A methionine on one helix of the target lies at the heart of this binding site, with aromatic and charged residues nearby. The target is an SCO4402 family protein from the Brucella/Ochrobactrum group, or possibly one domain of it, and the binder is a nanobody.

Target sequence: MINNDLKYPSMREELLRSLLELSDPEYQRNKWLPENSSNGVPESNLDYSVHFLFDDTSLSTSPEKCIGWFLKDECEAKLVFEVSQRLSDIFMKYGTELEDRDYIQLPEWVDVVRKAKFAYDAIK

Starting nanobody: EVQLQASGGGLVQAGGSLRLSCAASRSLESLNAMGWYRQAPGKQRELVASIIGDDYTRYPDSVKGRFAISRDNAENTVYLQMNSLKPEDTAVYYCNTLTPSLRIFWGQGTQVTVSS

This is the structural model for those sequences.
């Protein structure tokens, strides 16, 4: 499957944005947190990426259904699924109601960042 | 909406074993994670096992090596095998699940009592 034949290329762009943000701890500290924003309003948050991966798509349960739509093959599907698995581990251990600043400080957060970077590099 | 039914509790002597079951109302493959928790009287509810995907499991030190979580996708059921039970394992045990909508659903508790 080549990029030009994907049915929903704008969803691939949204996926890449989500993965890039998840892969970048400095961006997260600077752009997700109100205390580090120039006017106290963060430019983004964890919630945008999580809802895309979990709620807006089937990426977190059945990523193979996205092949041909905005994923090219099973390798891409597996890599994105692994990002959602690391997030699920955190949500099971700590719940879904923490603030962004609390999530990005967890010891397990490094696993999310690493998996997101690997997926981003493979899909970009 | 997910309905969970926990079962398999009972009275067992110290050093014994017990297996808990948690049946889900929908396919386990449609759920992000499953977990087992316990709550003893006067204590906070604590995680004792979780499973994410097919085989990513997590346990606190208090049960590591004694408890094992597993899943059976064909039966839509998650199990907690509890070995080498101690009186301090006495608690009500609950299962829960994380769904793609980022909701956590809980089953009813099942009592485990370990006599000395």
């Amino acid at each position: 499957m080549i990029n030009n034949d994907l049915k929903y290329p704008s969803m691939r762009e949204e996926l890449l944005r989500s993965l890039l943000e998840l892969s970048d701890p400095e961006y997260q500290r600077n752009k997700w947190l109100p205390e580090n924003s120039s006017n106290g309003v963060p430019e983004s948050n964890l919630d945008y990426s999580v809802h895309f991966l979990f709620d807006d798509t089937s990426l977190s349960t059945s990523p193979e259904k996205c092949i041909g739509w905005f994923l090219k093959d099973e390798c891409e599907a597996k890599l994105v699924f692994e990002v959602s698995q690391r997030l699920s581990d955190i949500f099971m251990k700590y719940g879904t109601e923490l603030e962004d600043r609390d999530y990005i400080q967890l010891p397990e957060w490094v696993d999310v960042v690493r998996k997101a970077k690997f997926a981003y590099d493979a899909i970009k | 909406e997910v309905q969970l039914q926990a079962s398999g509790g009972g009275l067992v002597q110290a050093g014994g074993s017990l297996r808990l079951s948690c049946a889900a109302s929908r396919s386990l493959e449609s759920l992000n994670a499953m977990g087992w928790y316990r709550q003893a009287p006067g204590k906070q509810r604590e995680l004792v096992a979780s499973i994410i995907g097919d085989d990513y499991t997590r346990y606190p030190d208090s049960v590591k090596g004694r408890f094992a979580i597993s899943r059976d996708n064909a039966e839509n059921t998650v199990y907690l095998q509890m070995n080498s039970l101690k009186p301090e394992d006495t608690a009500v045990y609950y299962c829960n699940t994380l769904t793609p909508s980022l909701r956590i659903f809980w089953g009813q508790g099942t009592q485990v009592t370990v006599s000395s």

Residues are numbered sequentially along each chain, without an antibody numbering scheme. All structures and effects described here come from computational prediction rather than measurement.

That methionine, the target's M92, lies against A33 of the binder's CDR1 and accepts a backbone hydrogen bond from framework residue Y37. CDR2 covers the target's Q85, R86, S88 and D89, while CDR3 reaches V50, F54, F91 and T96. Every mutation is made in the binder and compared with the baseline, the best design so far.

## Variant 1: N96D

N96D comes out behind in the prediction. This CDR3 position only grazes the target's M92, as either asparagine or aspartate. The contacts do not explain the loss, though a charge may be costly beside a nonpolar side chain.

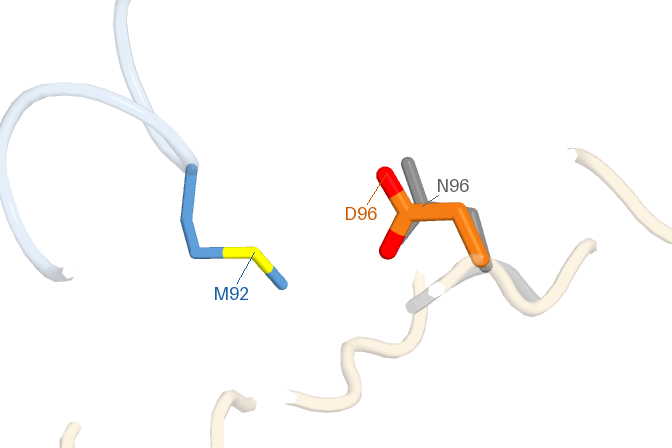
N96D beside the target's M92, with the old side chain in gray, the new one in orange and target residues in blue. The close-ups each come from a single predicted structure, whose polar contacts are dashed; the text follows the consensus of the predictions, so the two can differ.

## Variant 2: N32Y

N32Y is predicted to impair binding severely. In CDR1, asparagine rests on the target's F54 and hydrogen-bonds to its S60. With tyrosine, the nanobody cannot be placed reliably, which suggests that the ring is too large for this spot.

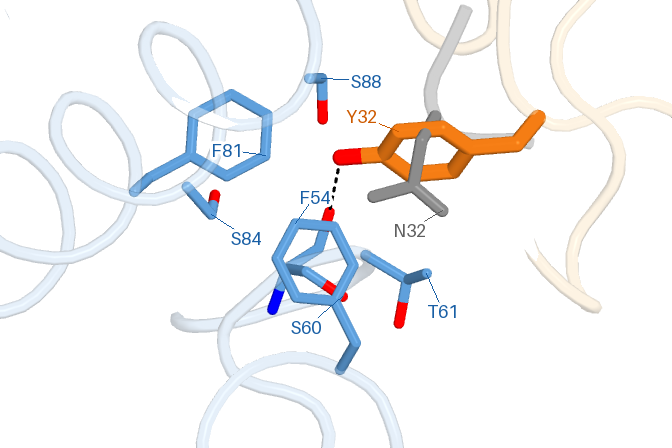
N32Y with the target's F54, S60, T61, F81, S84 and S88.

## Variant 3: L102V

L102V is predicted to improve binding. The CDR3 leucine sits against the target's V50, F54 and F91, and valine keeps all three contacts while adding T96. The shorter, branched side chain probably lets the loop settle more snugly into this hydrophobic patch. L102V enters the baseline.

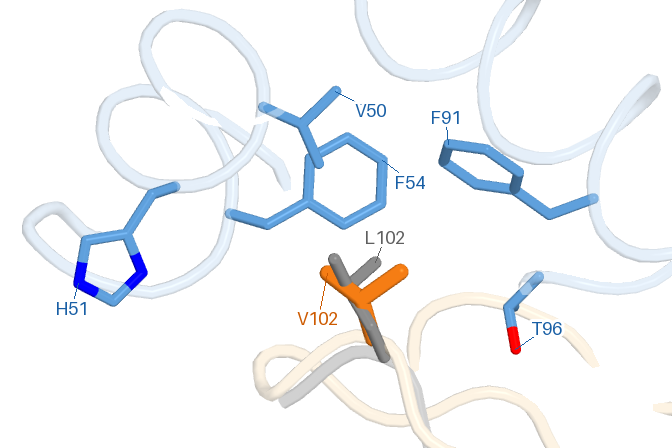
L102V among the target's V50, H51, F54, F91 and T96.

## Variant 4: G35F

G35F falls far behind in the prediction. The CDR1 glycine only brushes the target's M92, and phenylalanine leaves the complex without a dependable arrangement. Glycine's lack of a side chain may be what leaves room for the methionine.

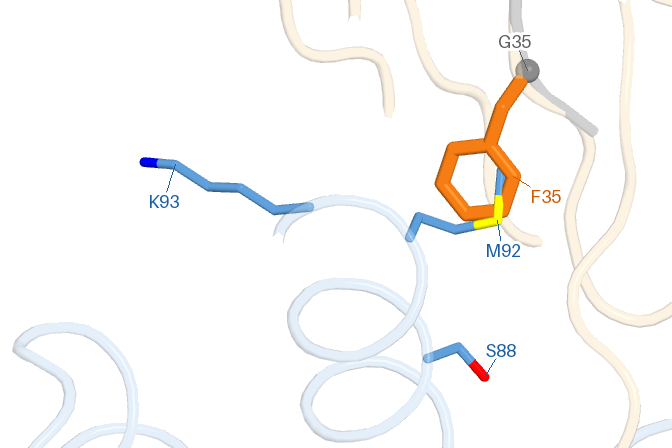
G35F laid onto the earlier design's pose, with the target's S88, M92 and K93.

## Variant 5: T99K

T99K is predicted to be very harmful. Threonine in CDR3 makes only glancing contact with the target's F54, yet with lysine the binding position becomes uncertain. A long, charged side chain may fit poorly here or disturb the loop's shape.

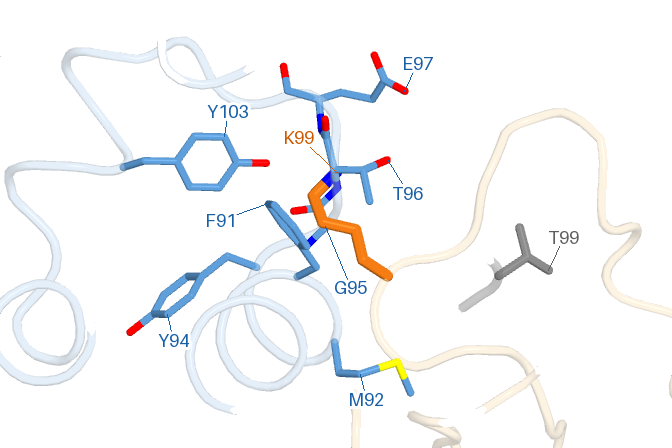
T99K laid onto the earlier design's pose, with target residues including F91, M92, G95 and T96.

## Variant 6: S101H

With S101H, the design comes out far behind in the prediction. The CDR3 serine hardly meets the target's D55, whereas histidine lies against it and forms a hydrogen bond. These added contacts cannot explain the loss, and they show that a new hydrogen bond alone is weak evidence of progress.

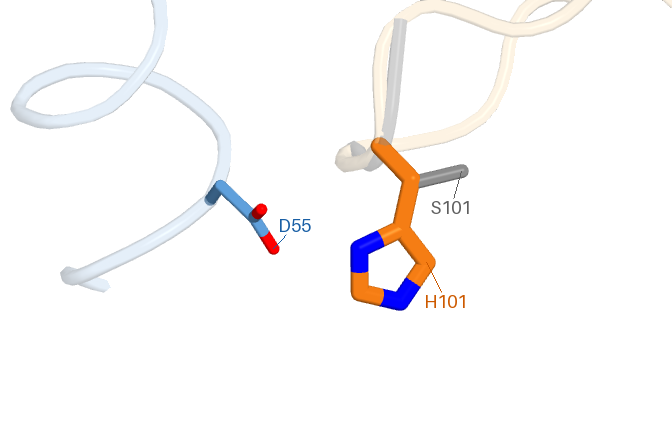
S101H next to the target's D55.

## Variant 7: M34L

M34L is predicted to be harmless, with no real gain. Both hydrophobic side chains at this CDR1 position merely skim the target's M92, consistent with a minor role at the interface. The binder's R58 picks up contact with the target's K93, but the baseline keeps M34.

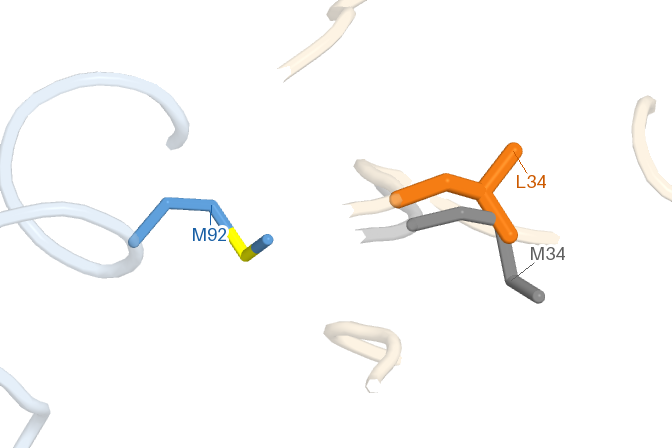
M34L near the target's M92.

## Variant 8: Y56F/R58N

Together, Y56F/R58N come out ahead in the prediction. Both lie in CDR2. Phenylalanine covers the target's R86 and D89 as tyrosine does, so those contacts need no hydroxyl. Asparagine replaces arginine's salt bridge to D89 with a hydrogen bond.

Removing the positive charge may help, since R58 lies close to the target's K93 in the starting design. Neither mutation is tested alone, however, so the credit belongs to the pair. Both are carried forward.

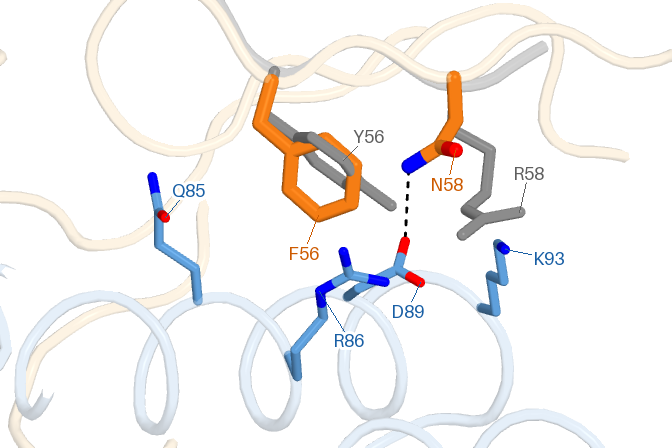
Y56F/R58N with the target's Q85, R86, D89 and K93.

## Variant 9: G53R/F56V

G53R/F56V leaves predicted binding about the same. In CDR2, glycine has only faint contact with the target's F81 and Q85. Arginine lies against both and against T61, hydrogen-bonding to the T61 backbone and, through its own backbone, to Q85. The binder's S50 also gains contact with the target's M92.

Valine at 56, meanwhile, loses the ring's hold on R86 and D89 and finds no lasting partner. A gain and a loss may cancel, but the pair cannot establish that. Neither mutation is kept.

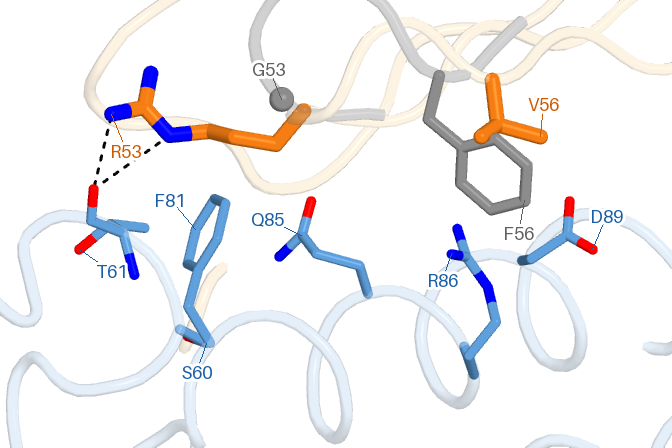
G53R/F56V with the target's S60, T61, F81, Q85, R86 and D89.

## Variant 10: N32V

N32V is predicted to be helpful. Valine gives up asparagine's hydrogen bond to the target's S60 but nestles against both S60 and F54. In CDR3, the binder's P100 gains a backbone-to-backbone hydrogen bond with the target's D55. Considering tyrosine's result here, the position seems to suit a compact nonpolar side chain. N32V joins the baseline.

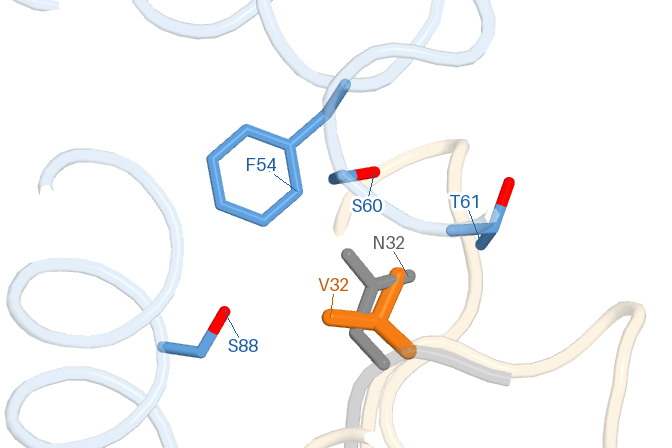
N32V with the target's F54, S60, T61 and S88.

## Variant 11: N96Y

N96Y is predicted to impair binding. Where asparagine only grazes the target's M92, tyrosine presses against it and hydrogen-bonds to its backbone. Elsewhere, the binder's L47 gains the target's K93, while F56 loses D89. The ring may nudge the nanobody out of position. With aspartate also behind, a small, neutral residue appears preferable.

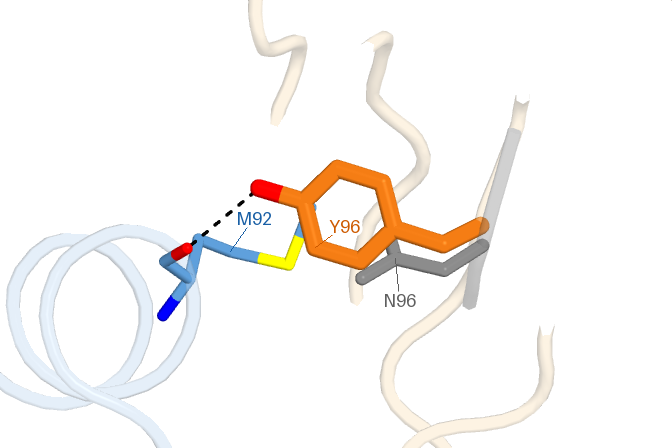
N96Y beside the target's M92.

## Variant 12: S50G

The prediction puts S50G far behind. The CDR2 serine is only just within reach of the target's D89, and glycine makes no persistent contact. The binder's F56 also slips off the target's Q85 and D89, suggesting that serine helps hold CDR2 in place.

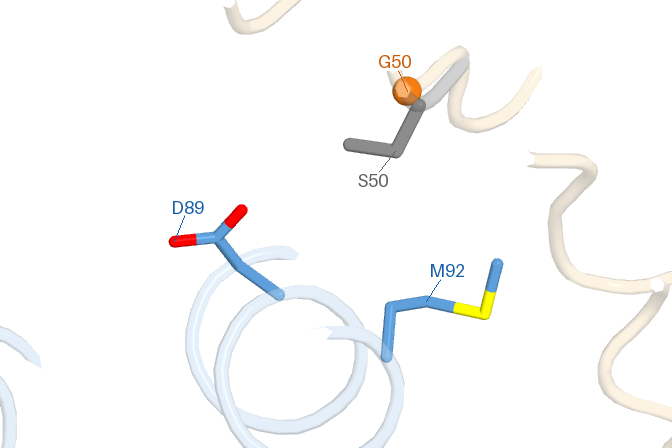
S50G with the target's D89 and M92.

## Variant 13: L98A

L98A is predicted to be highly harmful. This CDR3 leucine lies against the target's S88 and F91, and with alanine no trustworthy complex emerges. Shortening the side chain probably leaves a hole in the hydrophobic center of the interface.

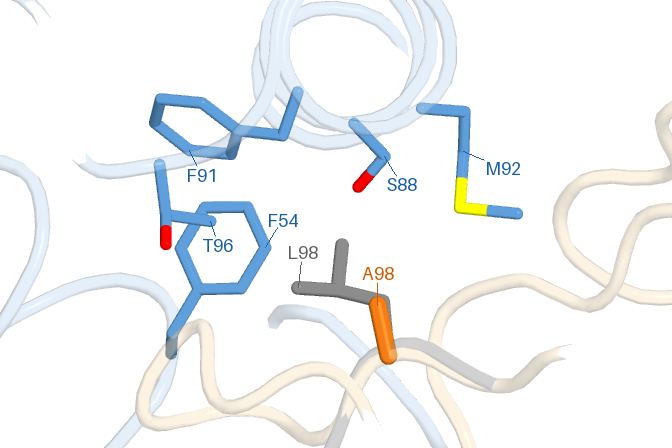
L98A laid onto the earlier design's pose, with the target's F54, S88, F91, M92 and T96.

## Variant 14: N58S

N58S is neutral in the prediction. Serine loses asparagine's hydrogen bond to the target's D89 and only lightly meets D89 and K93, while the binder's L47 gains contact with K93. That hydrogen bond therefore looks dispensable. The baseline retains N58.

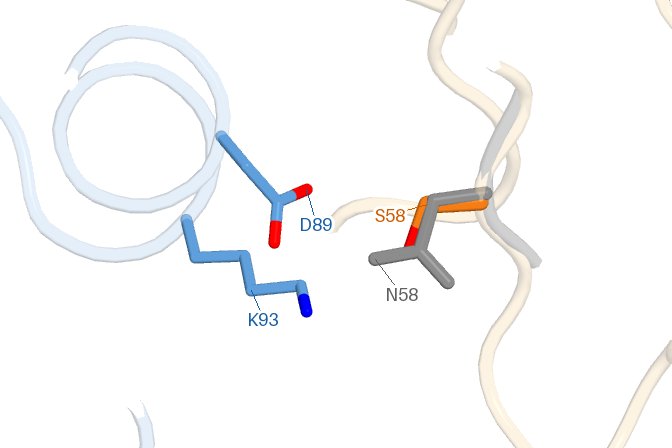
N58S with the target's D89 and K93.

## Variant 15: S50R/S101R

S50R/S101R is predicted to weaken binding sharply. Each serine sits at the fringe of a target aspartate, S50 by D89 and S101 by D55. Arginines might seem natural partners, yet the nanobody no longer docks with any certainty. Bulk may outweigh charge attraction, though either mutation or both could be responsible.

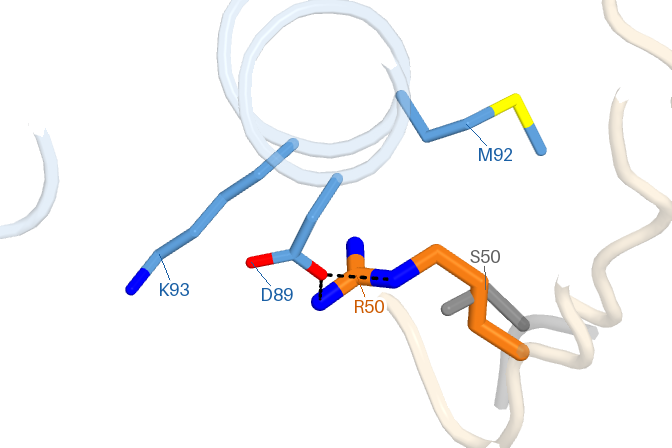
S50R, one mutation of the pair, with the target's D89, M92 and K93.

## Variant 16: S50D

S50D comes out far behind in the prediction. Aspartate gains contact with the target's M92 but, unlike serine, puts a negative charge next to D89. The binder's F56 loses the target's Q85 and D89, and V32 loses S60. Repulsion plausibly shifts the interface. Taken together, the variants at position 50 point to a small, uncharged side chain.

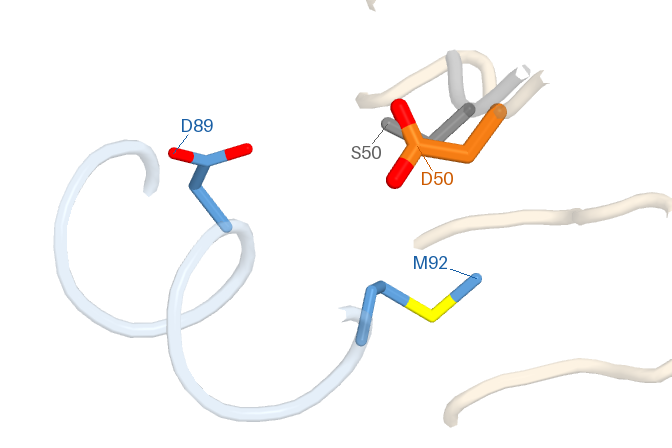
S50D with the target's D89 and M92.

## What this target wants

The best design overall carries N32V/Y56F/R58N/L102V. It comes out far ahead of the starting nanobody in the prediction, and its interface is modelled with confidence.

Final nanobody: EVQLQASGGGLVQAGGSLRLSCAASRSLESLVAMGWYRQAPGKQRELVASIIGDDFTNYPDSVKGRFAISRDNAENTVYLQMNSLKPEDTAVYYCNTLTPSVRIFWGQGTQVTVSS

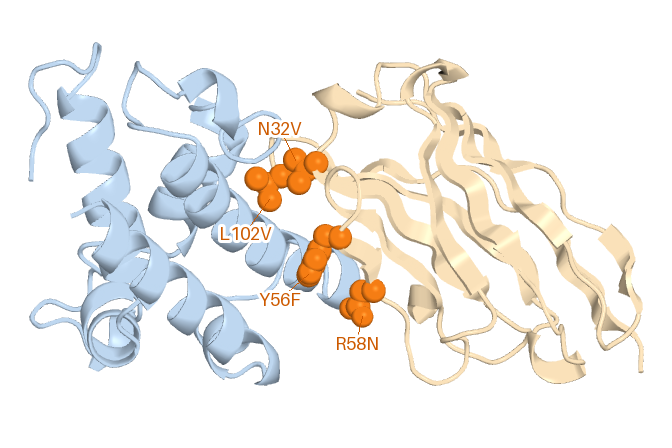
The whole final complex, with the target in pale blue, the binder in pale orange and side chains that differ from the start as orange spheres.

The predictions favor closely fitted nonpolar side chains on the target's hydrophobic patch. The binder's L98 supplies bulk against S88 and F91, while compact valines serve at 102, against V50, F54, F91 and T96, and at 32, against F54 and S60. The binder's A33, Y37, I52 and I104 keep their contacts from start to finish, though none is tested by mutation.

Along the target's charged stretch, the favored design places the binder's F56 over Q85, R86 and D89, with a small, neutral polar residue at 58, either asparagine or serine. Several lightly contacting binder positions are best left as they are: G35, S50, N96, T99 and S101.

The predictions disfavor rings at binder positions 32, 35, 96 and 101, acids at 50 and 96, lysine at 99, arginines at 50 and 101 together, and trimming S50 or L98. At this site, fit appears to matter more than extra hydrogen bonds or charge pairs.